Fitting an antibody to a KTSC domain

How does an antibody grip a surface where greasy side chains lie among acids, arginines and exposed backbone? It has to cover the nonpolar patches while giving each polar group a partner to replace the water it loses. That is the problem posed by this KTSC domain-containing protein from Gammaproteobacteria. All structures and binding effects here are predicted by computer, not measured.

Target: MTPYANRSGDSGVVAYALVGDAIVVEFDGGALYLYDDVRPGAAQVRRMRALARAGRGLSGYISREVVGYRARLE

Starting Fv: VH: QVHLVQSGAEVKKPGASVKVSCKASGYDISLLLIHWVRQAPGQRLEWMGWIFPLIDYTRYSQKFQDRVTITRDTSASTAYMELSSLRSEDTAVYYCALLGTEFDGKLINIWGQGTMVTVSS VL: DIVMTQSPDSLAVSLGERATINCKSSQNLFSSLFGKNLRAWYQQKPGQPPKLLFYWDFIRGSGVPDRFSGSGSGTDFTLTISSLQAEDVAVYYCHQSKNSPLTFGGGTKVEIK

Predicted complex (target, then binder):
């Protein structure tokens, strides 16, 4: 897992991992979420991967735009 | 169906270590977030930590972080929990579990059968 | 840590009667990001691992009879058995998965009166 830079300072995202064409996101509650080309789909996953690397806007994008997740790993 | 099968009961002396195994069958262990939870006789369930085997990523309860190590062997489809510096209060049933894995909208909640660890002189 | 407080500690109920178990969390369990309360109810019989009854916003676990129901808010929630059966004798635990460490209630032992 790579720490999320959280450049805005108000994100609930703690860390992420880029795994193949997918992304795993850790939130401050400790849960992990898997996003892949099945759900929410490749386009949104590419956007999420870019936002994760940038360290800004990932949580907002997830809450406003992302249509779902492939798995919740609790 | 996913099944979690744990190693057998253990009797240990104070100061020893115990390593409990948890073999996952019916699914790729690398995509399972495997929790360890213990229960002393007559007591509530107590969360110890978890591992995400795909990336060897762990989180530990602060209470246990100095004495617990959770590991995996993905080729053996097995997770391990090792507790060191055992005390009599560590006598409990130790469970591995999938507590809230939701995959494709379906929740997977599966517990191993439990491993009794008895610490006595 | 989120403290989960159950009441009562034990409950004796006649066969066919209603049993009600309460759980209070020290913090709200609602996740605004996902629109769900991150909580669960477990049943545990002697010598067995816990069995999931309900999760999140009272989604029924696999094979859970209709006589079991859940209700409540993000801080106060209940498990109800509308008509107690002999096989319902167990200890019941509430659980939260919103914050690490994951925590469980102290348990409610349900017995036949």
């Amino acid at each position: 897992m790579t720490p999320y830079a959280n450049r805005s300072g108000d994100s609930g995202v703690v860390a992420y991992a880029l795994v193949g064409d997918a992304i795993v996101v850790e939130f401050d509650g400790g849960a992990l979420y898997l996003y892949d080309d099945v759900r929410p789909g490749a386009a949104q996953v590419r956007r999420m991967r870019a936002l994760a690397r940038a360290g800004r806007g990932l949580s907002g994008y997830i809450s406003r735009e992302v249509v779902g997740y492939r798995a919740r790993l609790e | 169906q996913v099944h979690l099968v744990q190693s057998g009961a253990e009797v240990k002396k104070p100061g020893a270590s115990v390593k409990v195994s948890c073999k996952a069958s019916g699914y790729d262990i690398s995509l399972l977030l495997i929790h360890w939870v213990r229960q002393a006789p007559g007591q509530r369930l107590e969360w110890m930590g978890w591992i995400f085997p795909l990336i060897d990523y762990t989180r530990y309860s602060q209470k246990f972080q100095d004495r617990v190590t959770i590991t995996r062997d993905t080729s053996a489809s097995t997770a391990y929990m090792e507790l060191s510096s055992l005390r009599s209060e560590d006598t409990a049933v130790y469970y591995c579990a999938l507590l809230g894995t939701e995959f494709d909208g379906k929740l997977i909640n599966i517990w191993g059968q439990g491993t009794m660890v008895t610490v006595s002189s | 840590d989120i403290v989960m407080t159950q009441s009562p500690d034990s409950l004796a109920v006649s066969l066919g009667e209603r049993a009600t178990i309460n759980c209070k969390s020290s913090q709200n369990l609602f996740s605004s990001l996902f629109g769900k309360n991150l909580r669960a109810w477990y049943q545990q019989k002697p010598g067995q691992p816990p069995k999931l009854l309900f999760y999140w916003d009272f989604i029924r676990g696999s094979g859970v009879p209709d006589r079991f129901s859940g209700s409540g808010s993000g801080t106060d929630f209940t498990l109800t058995i509308s008509s107690l059966q002999a096989e319902d004798v167990a200890v019941y635990y509430c659980h939260q998965s919103k914050n690490s460490p994951l925590t469980f209630g102290g348990g409610t032992k349900v017995e036949i009166k």

Numbering runs sequentially along each chain. Antibody residues are marked VH or VL, and unmarked residues belong to the target. Each variant is built on and compared with the reference, the best design so far.

In the starting design, VH Leu33 lies against Leu32, Leu73 and the C-terminal Glu74. VH Glu102 hydrogen-bonds to Tyr69 and the Arg72 backbone, and VL Lys98 grazes Gly29. Do VH L33I, VH E102I and VL K98N do anything to predicted binding?

Result: Yes, they weaken it greatly. No reliable pose emerges, so there are no new contacts to interpret. Isoleucine cannot make glutamate's side-chain hydrogen bond, but any of the mutations could be responsible.

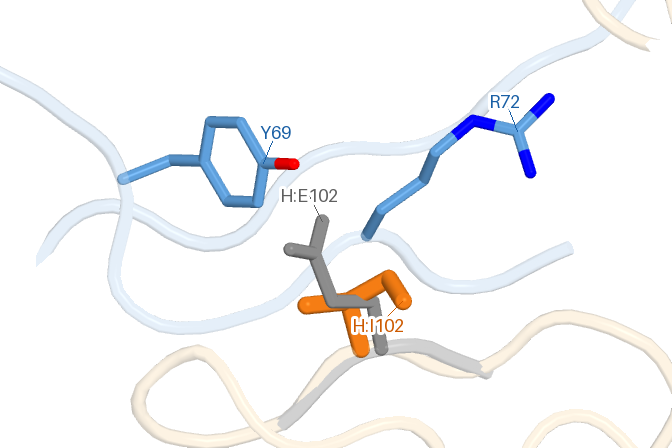
VH E102I beside Tyr69 and Arg72, with the old side chain gray, the new one orange and target residues blue. Dashes in these pictures mark polar contacts in a single prediction; the description keeps to bonds found in a majority of the models.

VH Pro53, in CDR-H2, has no lasting contact with the target. With VH P53V, would the modelled antibody hold on more firmly?

Result: No, about as firmly as before. Valine makes no lasting contact either, which probably explains the indifference. The reference stays.

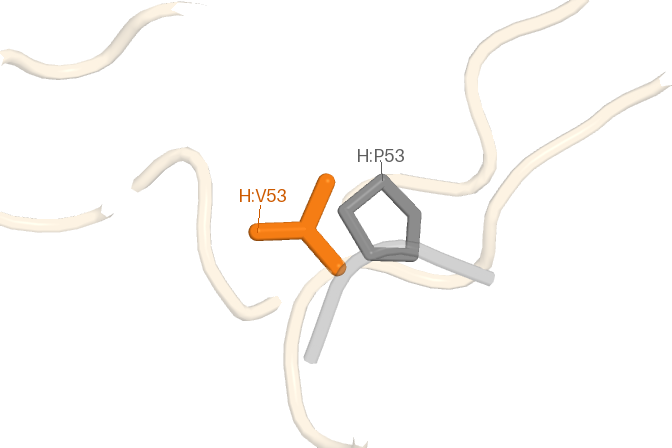
VH P53V, with no target residue close enough to draw.

VH Leu33 covers Leu32, Leu73 and Glu74, VL Leu33 meets Phe27 and Ser63, and VL Lys98 brushes Gly29. What is your call on VH L33K, VL L33F and VL K98R: keep, cut or indifferent?

Result: Keep; predicted binding improves, and this becomes the reference. VH Lys33 retains leucine's packing and adds hydrogen bonds to the backbone of Gly30, Leu73 and Glu74. Its hydrocarbon stem and charged tip plausibly suit a greasy patch edged with backbone oxygens. VL Phe33 rests on Phe27 and reaches the helix at Ser59 and Ile62, while VL Arg98 only skims Asp28 and Gly29. VH Glu102 also gains a salt bridge with Arg72. The credit belongs to the set.

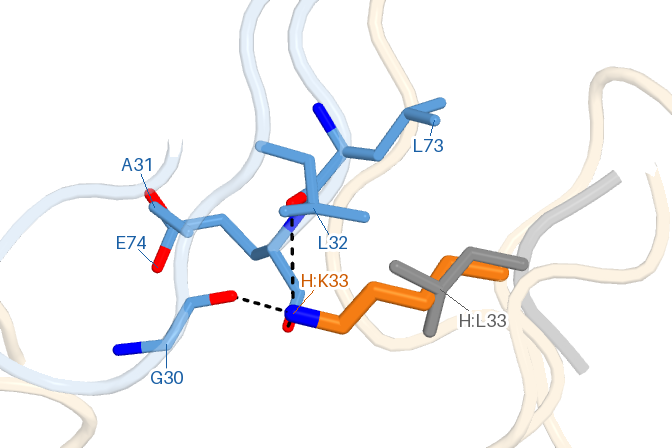
VH L33K among Gly30, Ala31, Leu32, Leu73 and Glu74.

Alongside those VH Lys33 contacts, VH Leu99 grazes Glu74 and VH Phe103 sits on Ala71. Do VH K33P, L99I and F103Y change predicted binding?

Result: Yes, they weaken it sharply. VH Pro33 touches only Leu73, VH Ile99 has no stable contact, and VH His35 loses its bond to the Glu74 backbone. A new hydrogen bond from VH Tyr103 to Arg70 apparently cannot make up for the lost network around the target's tail.

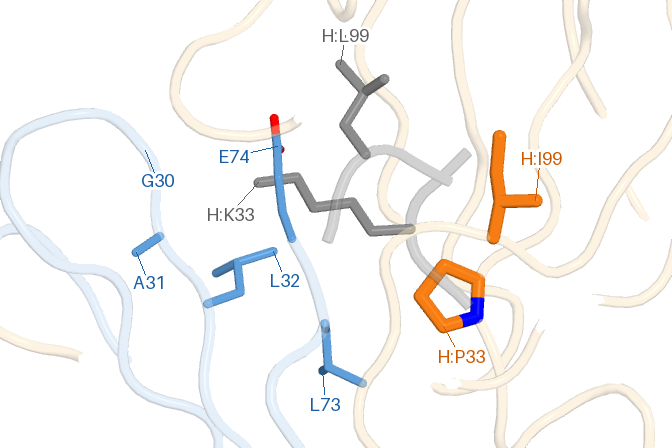
VH K33P and L99I near Gly30, Leu32, Leu73 and Glu74.

VH Tyr57 packs against Met1 and hydrogen-bonds to Glu26, VL Ser100 skims Gly29, and VH Lys33 bonds to the target's backbone. Had the antibody carried VH K33L, VH Y57W and VL S100W, would its predicted hold be firmer?

Result: No, far less firm. VH Trp57 spreads over Ala15, Tyr16, Ala17, Val24 and Leu32, and VL Trp100 bonds to Glu26. But the lysine's hydrogen bonds are gone, as is the tyrosine's. Wider coverage seems a poor exchange for well-placed polar contacts.

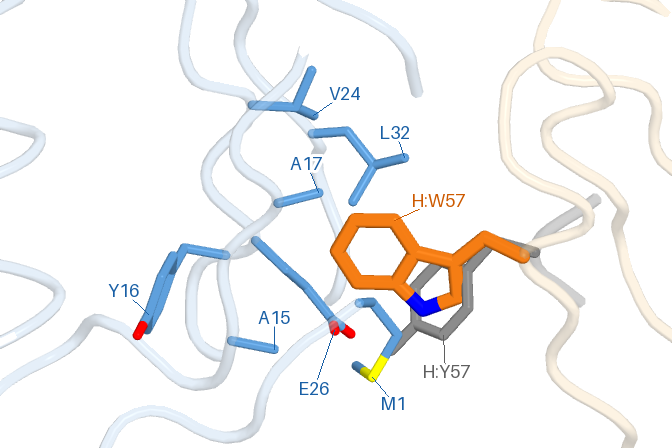
VH Y57W beside Met1, Ala15, Tyr16, Ala17, Val24, Glu26 and Leu32.

VH Trp50 covers Gly30 and Leu32, VH Phe103 meets Ala71, and framework residue VL Tyr55 leans on Arg72 and Glu74. Keep, cut or indifferent for VH W50Q, VH F103G and VL Y55L?

Result: Cut; predicted binding is much worse. VH Gln50 merely grazes Glu74, and VL Leu55 loses contact. VH Gly103 makes a backbone bond with Arg70, while VH Glu102 loses its bonds to Tyr69 and the Arg72 backbone. Stripping out aromatic rings probably costs packing and lets CDR-H3 shift.

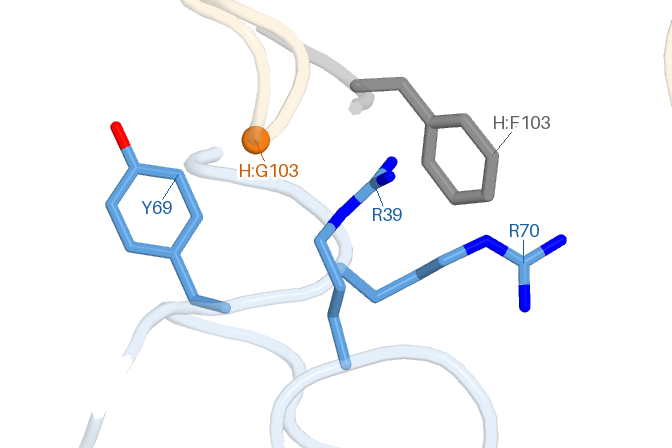
VH F103G near Arg39, Tyr69 and Arg70, with the old binder overlaid on the new pose.

VH Leu31 brushes Leu34 and Leu73, VH Tyr57 bonds to Glu26, and VH Glu102 pairs with Arg72. Do VH L31I, Y57L and E102Q affect computed binding?

Result: Yes, they weaken it. VH Ile31 remains peripheral, and VH Leu57 packs on Met1 and Leu32 but offers Glu26 nothing. VH Gln102 keeps its hydrogen bonds without the salt bridge, and VH Asp104 loses its own bridge to Arg70. Poorer charge pairing is a likely contributor.

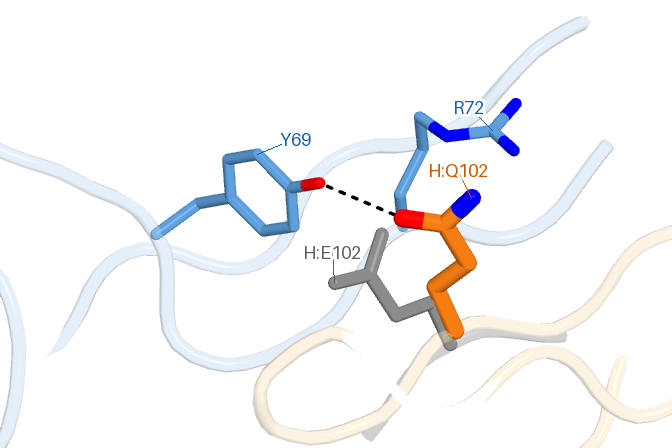
VH E102Q beside Tyr69 and Arg72.

VL Ser31, in CDR-L1, makes no consistent contact. Would VL S31H give a firmer modelled hold?

Result: Yes, firmer, and the variant becomes the reference. VL His31 hydrogen-bonds to both the backbone and side chain of Asp28, and VL Arg98 now forms a salt bridge with that aspartate. This lone mutation earns the credit, probably because histidine reaches a loop that serine is too short to engage.

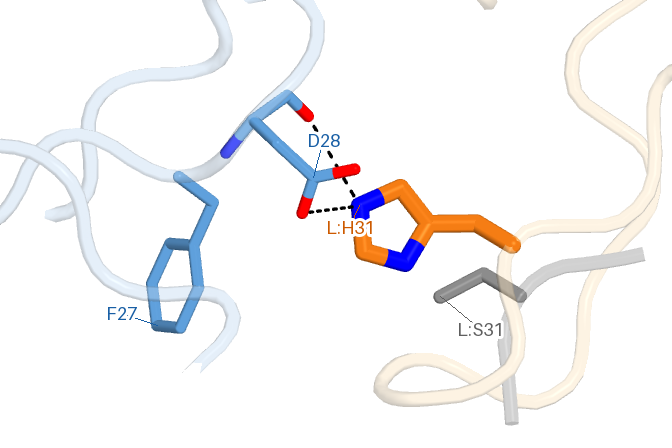
VL S31H beside Phe27 and Asp28.

VH Phe103 now rests on Arg70 and Ala71, while VL Leu38 grazes Glu74 and VL Asn99 grazes Gly29. What is your call on VH F103I, VL L38H and VL N99A?

Result: Keep; predicted binding improves, and all three enter the reference. VH Ile103 and VL Ala99 touch the target only lightly, and VL His38 has no persistent contact. VH Gly100 gains a backbone bond with Glu74, while VL His31 keeps only its bond to the Asp28 backbone. The contacts do not clearly explain the gain.

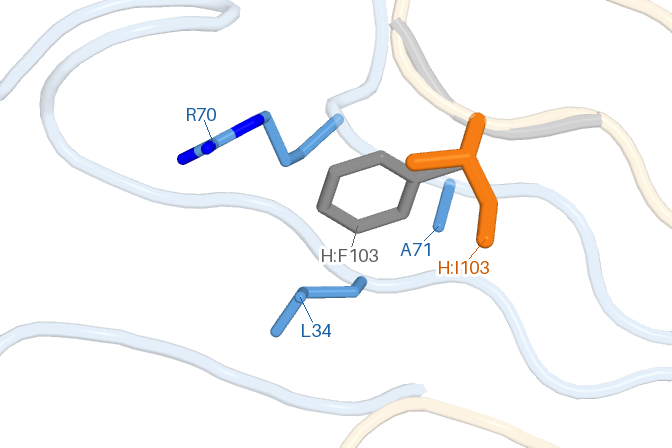
VH F103I near Leu34, Arg70 and Ala71.

The backbone of VH Gly100 bonds to Arg72 and Glu74, whereas VL Phe30 and VL Leu102 stand clear of the target. Do VH G100V, VL F30Y and VL L102R do anything to predicted binding?

Result: Not really, they are neutral, and the reference stays. VH Val100 packs on Glu74 but drops the Arg72 bond. VL Arg102 bonds to the Glu74 backbone, while VL Ser97 loses its bond to that residue. VL Tyr30 stays clear. Gains and losses may cancel.

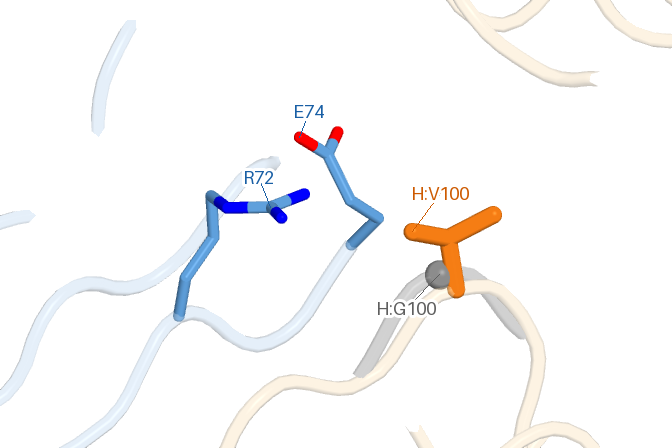
VH G100V beside Arg72 and Glu74.

VL Gly35 also lacks a regular target contact. Had VH G100V and VL L102R come with VL G35K, would the predicted hold be firmer?

Result: No, about as firm as the reference's. The same exchanges occur around Glu74, and VL Lys35 finds no partner. An added charge seems to do little without one.

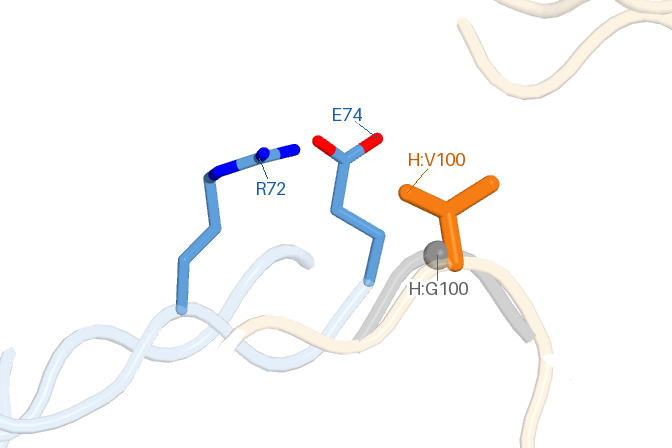
VH G100V in this variant, with Arg72 and Glu74.

VH Leu99, VL Tyr55 and VL Ser100 now only brush Glu74, Arg72 and Gly29, respectively. Keep, cut or indifferent for VH L99H, VL Y55N and VL S100N?

Result: Indifferent; predicted binding is flat, so none is adopted. VH His99 settles against Glu74, and both asparagines remain marginal. Apparently little is gained or lost at these edges.

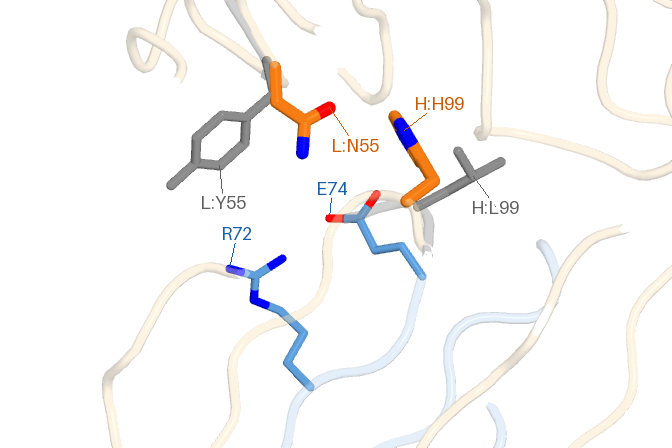
VL Y55N and VH L99H near Arg72 and Glu74.

VH Ile55 lies on Met1, VH Gly105 skims Arg39, and VL Ser100 skims Gly29. Do VH I55L, VH G105P and VL S100I alter modelled binding?

Result: Yes, they weaken it greatly. VH Leu55 adds Ala17 and Val24, and VL Ile100 presses on Gly29. However, VH Asp104 loses its salt bridge with Arg70, and VH Gly100 its bond with Glu74. Proline may distort CDR-H3, though it is not tested alone.

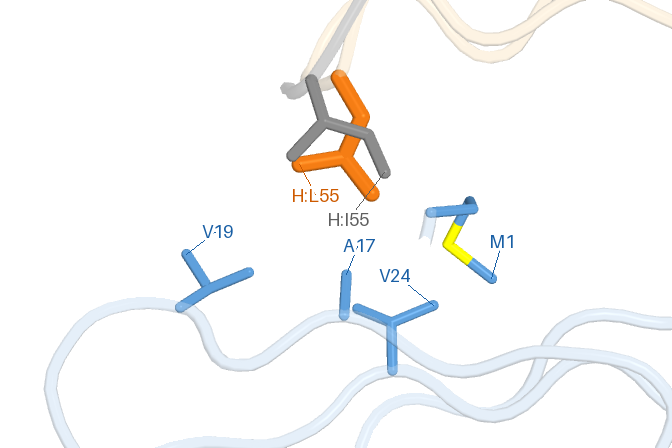
VH I55L among Met1, Ala17, Val19 and Val24.

VH Pro53 still sits apart from the target. Would VH P53V make the current reference hold more firmly in the model?

Result: No, about as firmly as before. Valine again finds no steady partner, so proline stays.

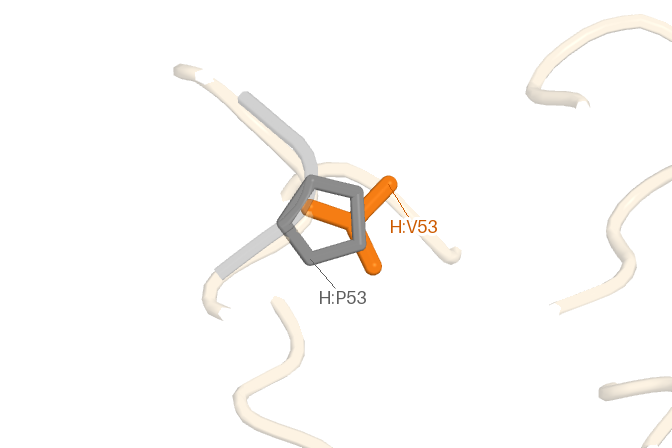
VH P53V, again with no target residue near enough to draw.

VH Leu54 packs on Val19, VH Leu99 grazes Glu74, and VH Gly100 bonds to Arg72 and Glu74. What is your call on VH L54V, L99N and G100N?

Result: Indifferent; predicted binding is flat, and the reference stands. VH Asn100 hydrogen-bonds to Arg72 and Glu74 but lacks glycine's backbone pairing with the latter. VH Val54 hardly reaches Val19, and VH Asn99 stays marginal. The changes probably offset one another.

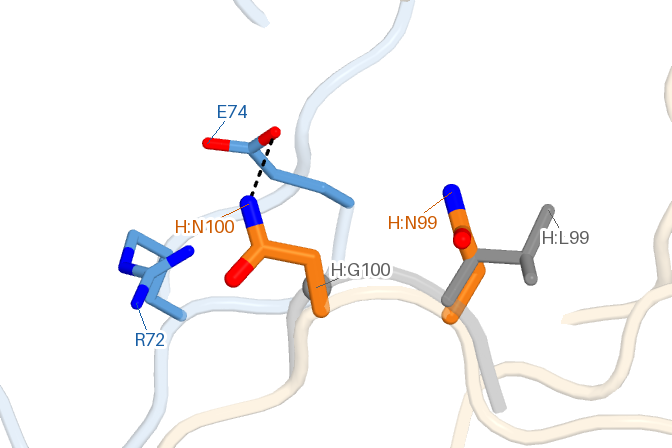
VH G100N and L99N beside Arg72 and Glu74.

VH Tyr57 covers Met1 and Leu32 and bonds to Glu26, VL Phe34 meets Phe27 and Tyr33, and VL Ser97 bonds to Glu74. Do VH Y57E, VL F34Y and VL S97Q do anything to predicted binding?

Result: Yes, they weaken it. VL Tyr34 preserves the packing, but VH Glu57 contacts only Met1, and VL Gln97 and VL Trp56 no longer bond to Glu74. Those losses, and perhaps repulsion between VH Glu57 and Glu26, are plausible causes.

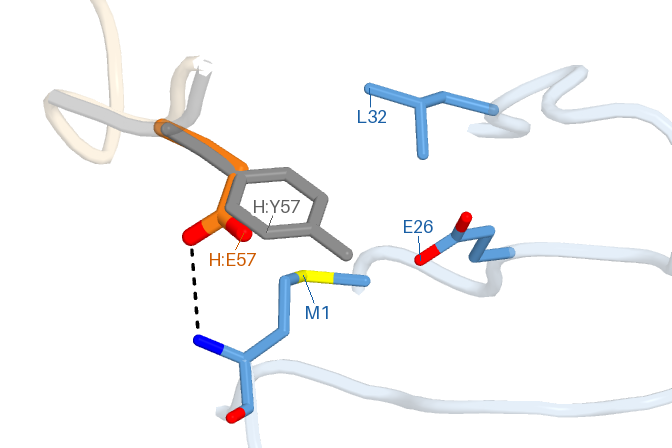
VH Y57E near Met1, Glu26 and Leu32.

The best design carries VH L33K and F103I with VL S31H, L33F, L38H, K98R and N99A. It has a confidently modelled interface and is predicted to bind far better than the start.

Final Fv: VH: QVHLVQSGAEVKKPGASVKVSCKASGYDISLLKIHWVRQAPGQRLEWMGWIFPLIDYTRYSQKFQDRVTITRDTSASTAYMELSSLRSEDTAVYYCALLGTEIDGKLINIWGQGTMVTVSS VL: DIVMTQSPDSLAVSLGERATINCKSSQNLFHSFFGKNHRAWYQQKPGQPPKLLFYWDFIRGSGVPDRFSGSGSGTDFTLTISSLQAEDVAVYYCHQSRASPLTFGGGTKVEIK

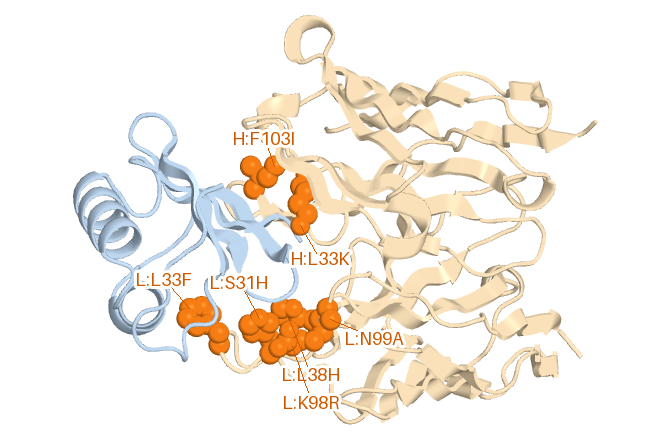
The final complex, with the target pale blue, the binder pale orange and side chains that differ from the start as orange spheres.

So what does this target want? The predictions favor nonpolar cover combined with precise hydrogen bonding. At VH position 33 they favor lysine, which packs on Leu32 and Leu73 while bonding to the nearby backbone, with VH Trp50 and VH Phe52 adding aromatic cover. Glu74 is met by VH His35, VH Gly100, VL Trp56 and VL Ser97. The Phe27 patch takes aromatic rings at VL positions 33 and 34.

The target's charges call for matching partners: acids at VH positions 102 and 104 for Arg72 and Arg70, VH Tyr57 and VH Arg59 for Glu26, and VL His31 and VL Arg98 for Asp28. Of the adopted mutations, only VL S31H is shown to help by itself.

Every variant that replaces VH Lys33, VH Tyr57 or VH Glu102 is predicted to bind worse, though always with other mutations present. With that caveat, the predictions argue against removing those side chains, putting glycine at VH position 103 or proline at VH position 105, and trading polar contacts for extra hydrophobic bulk.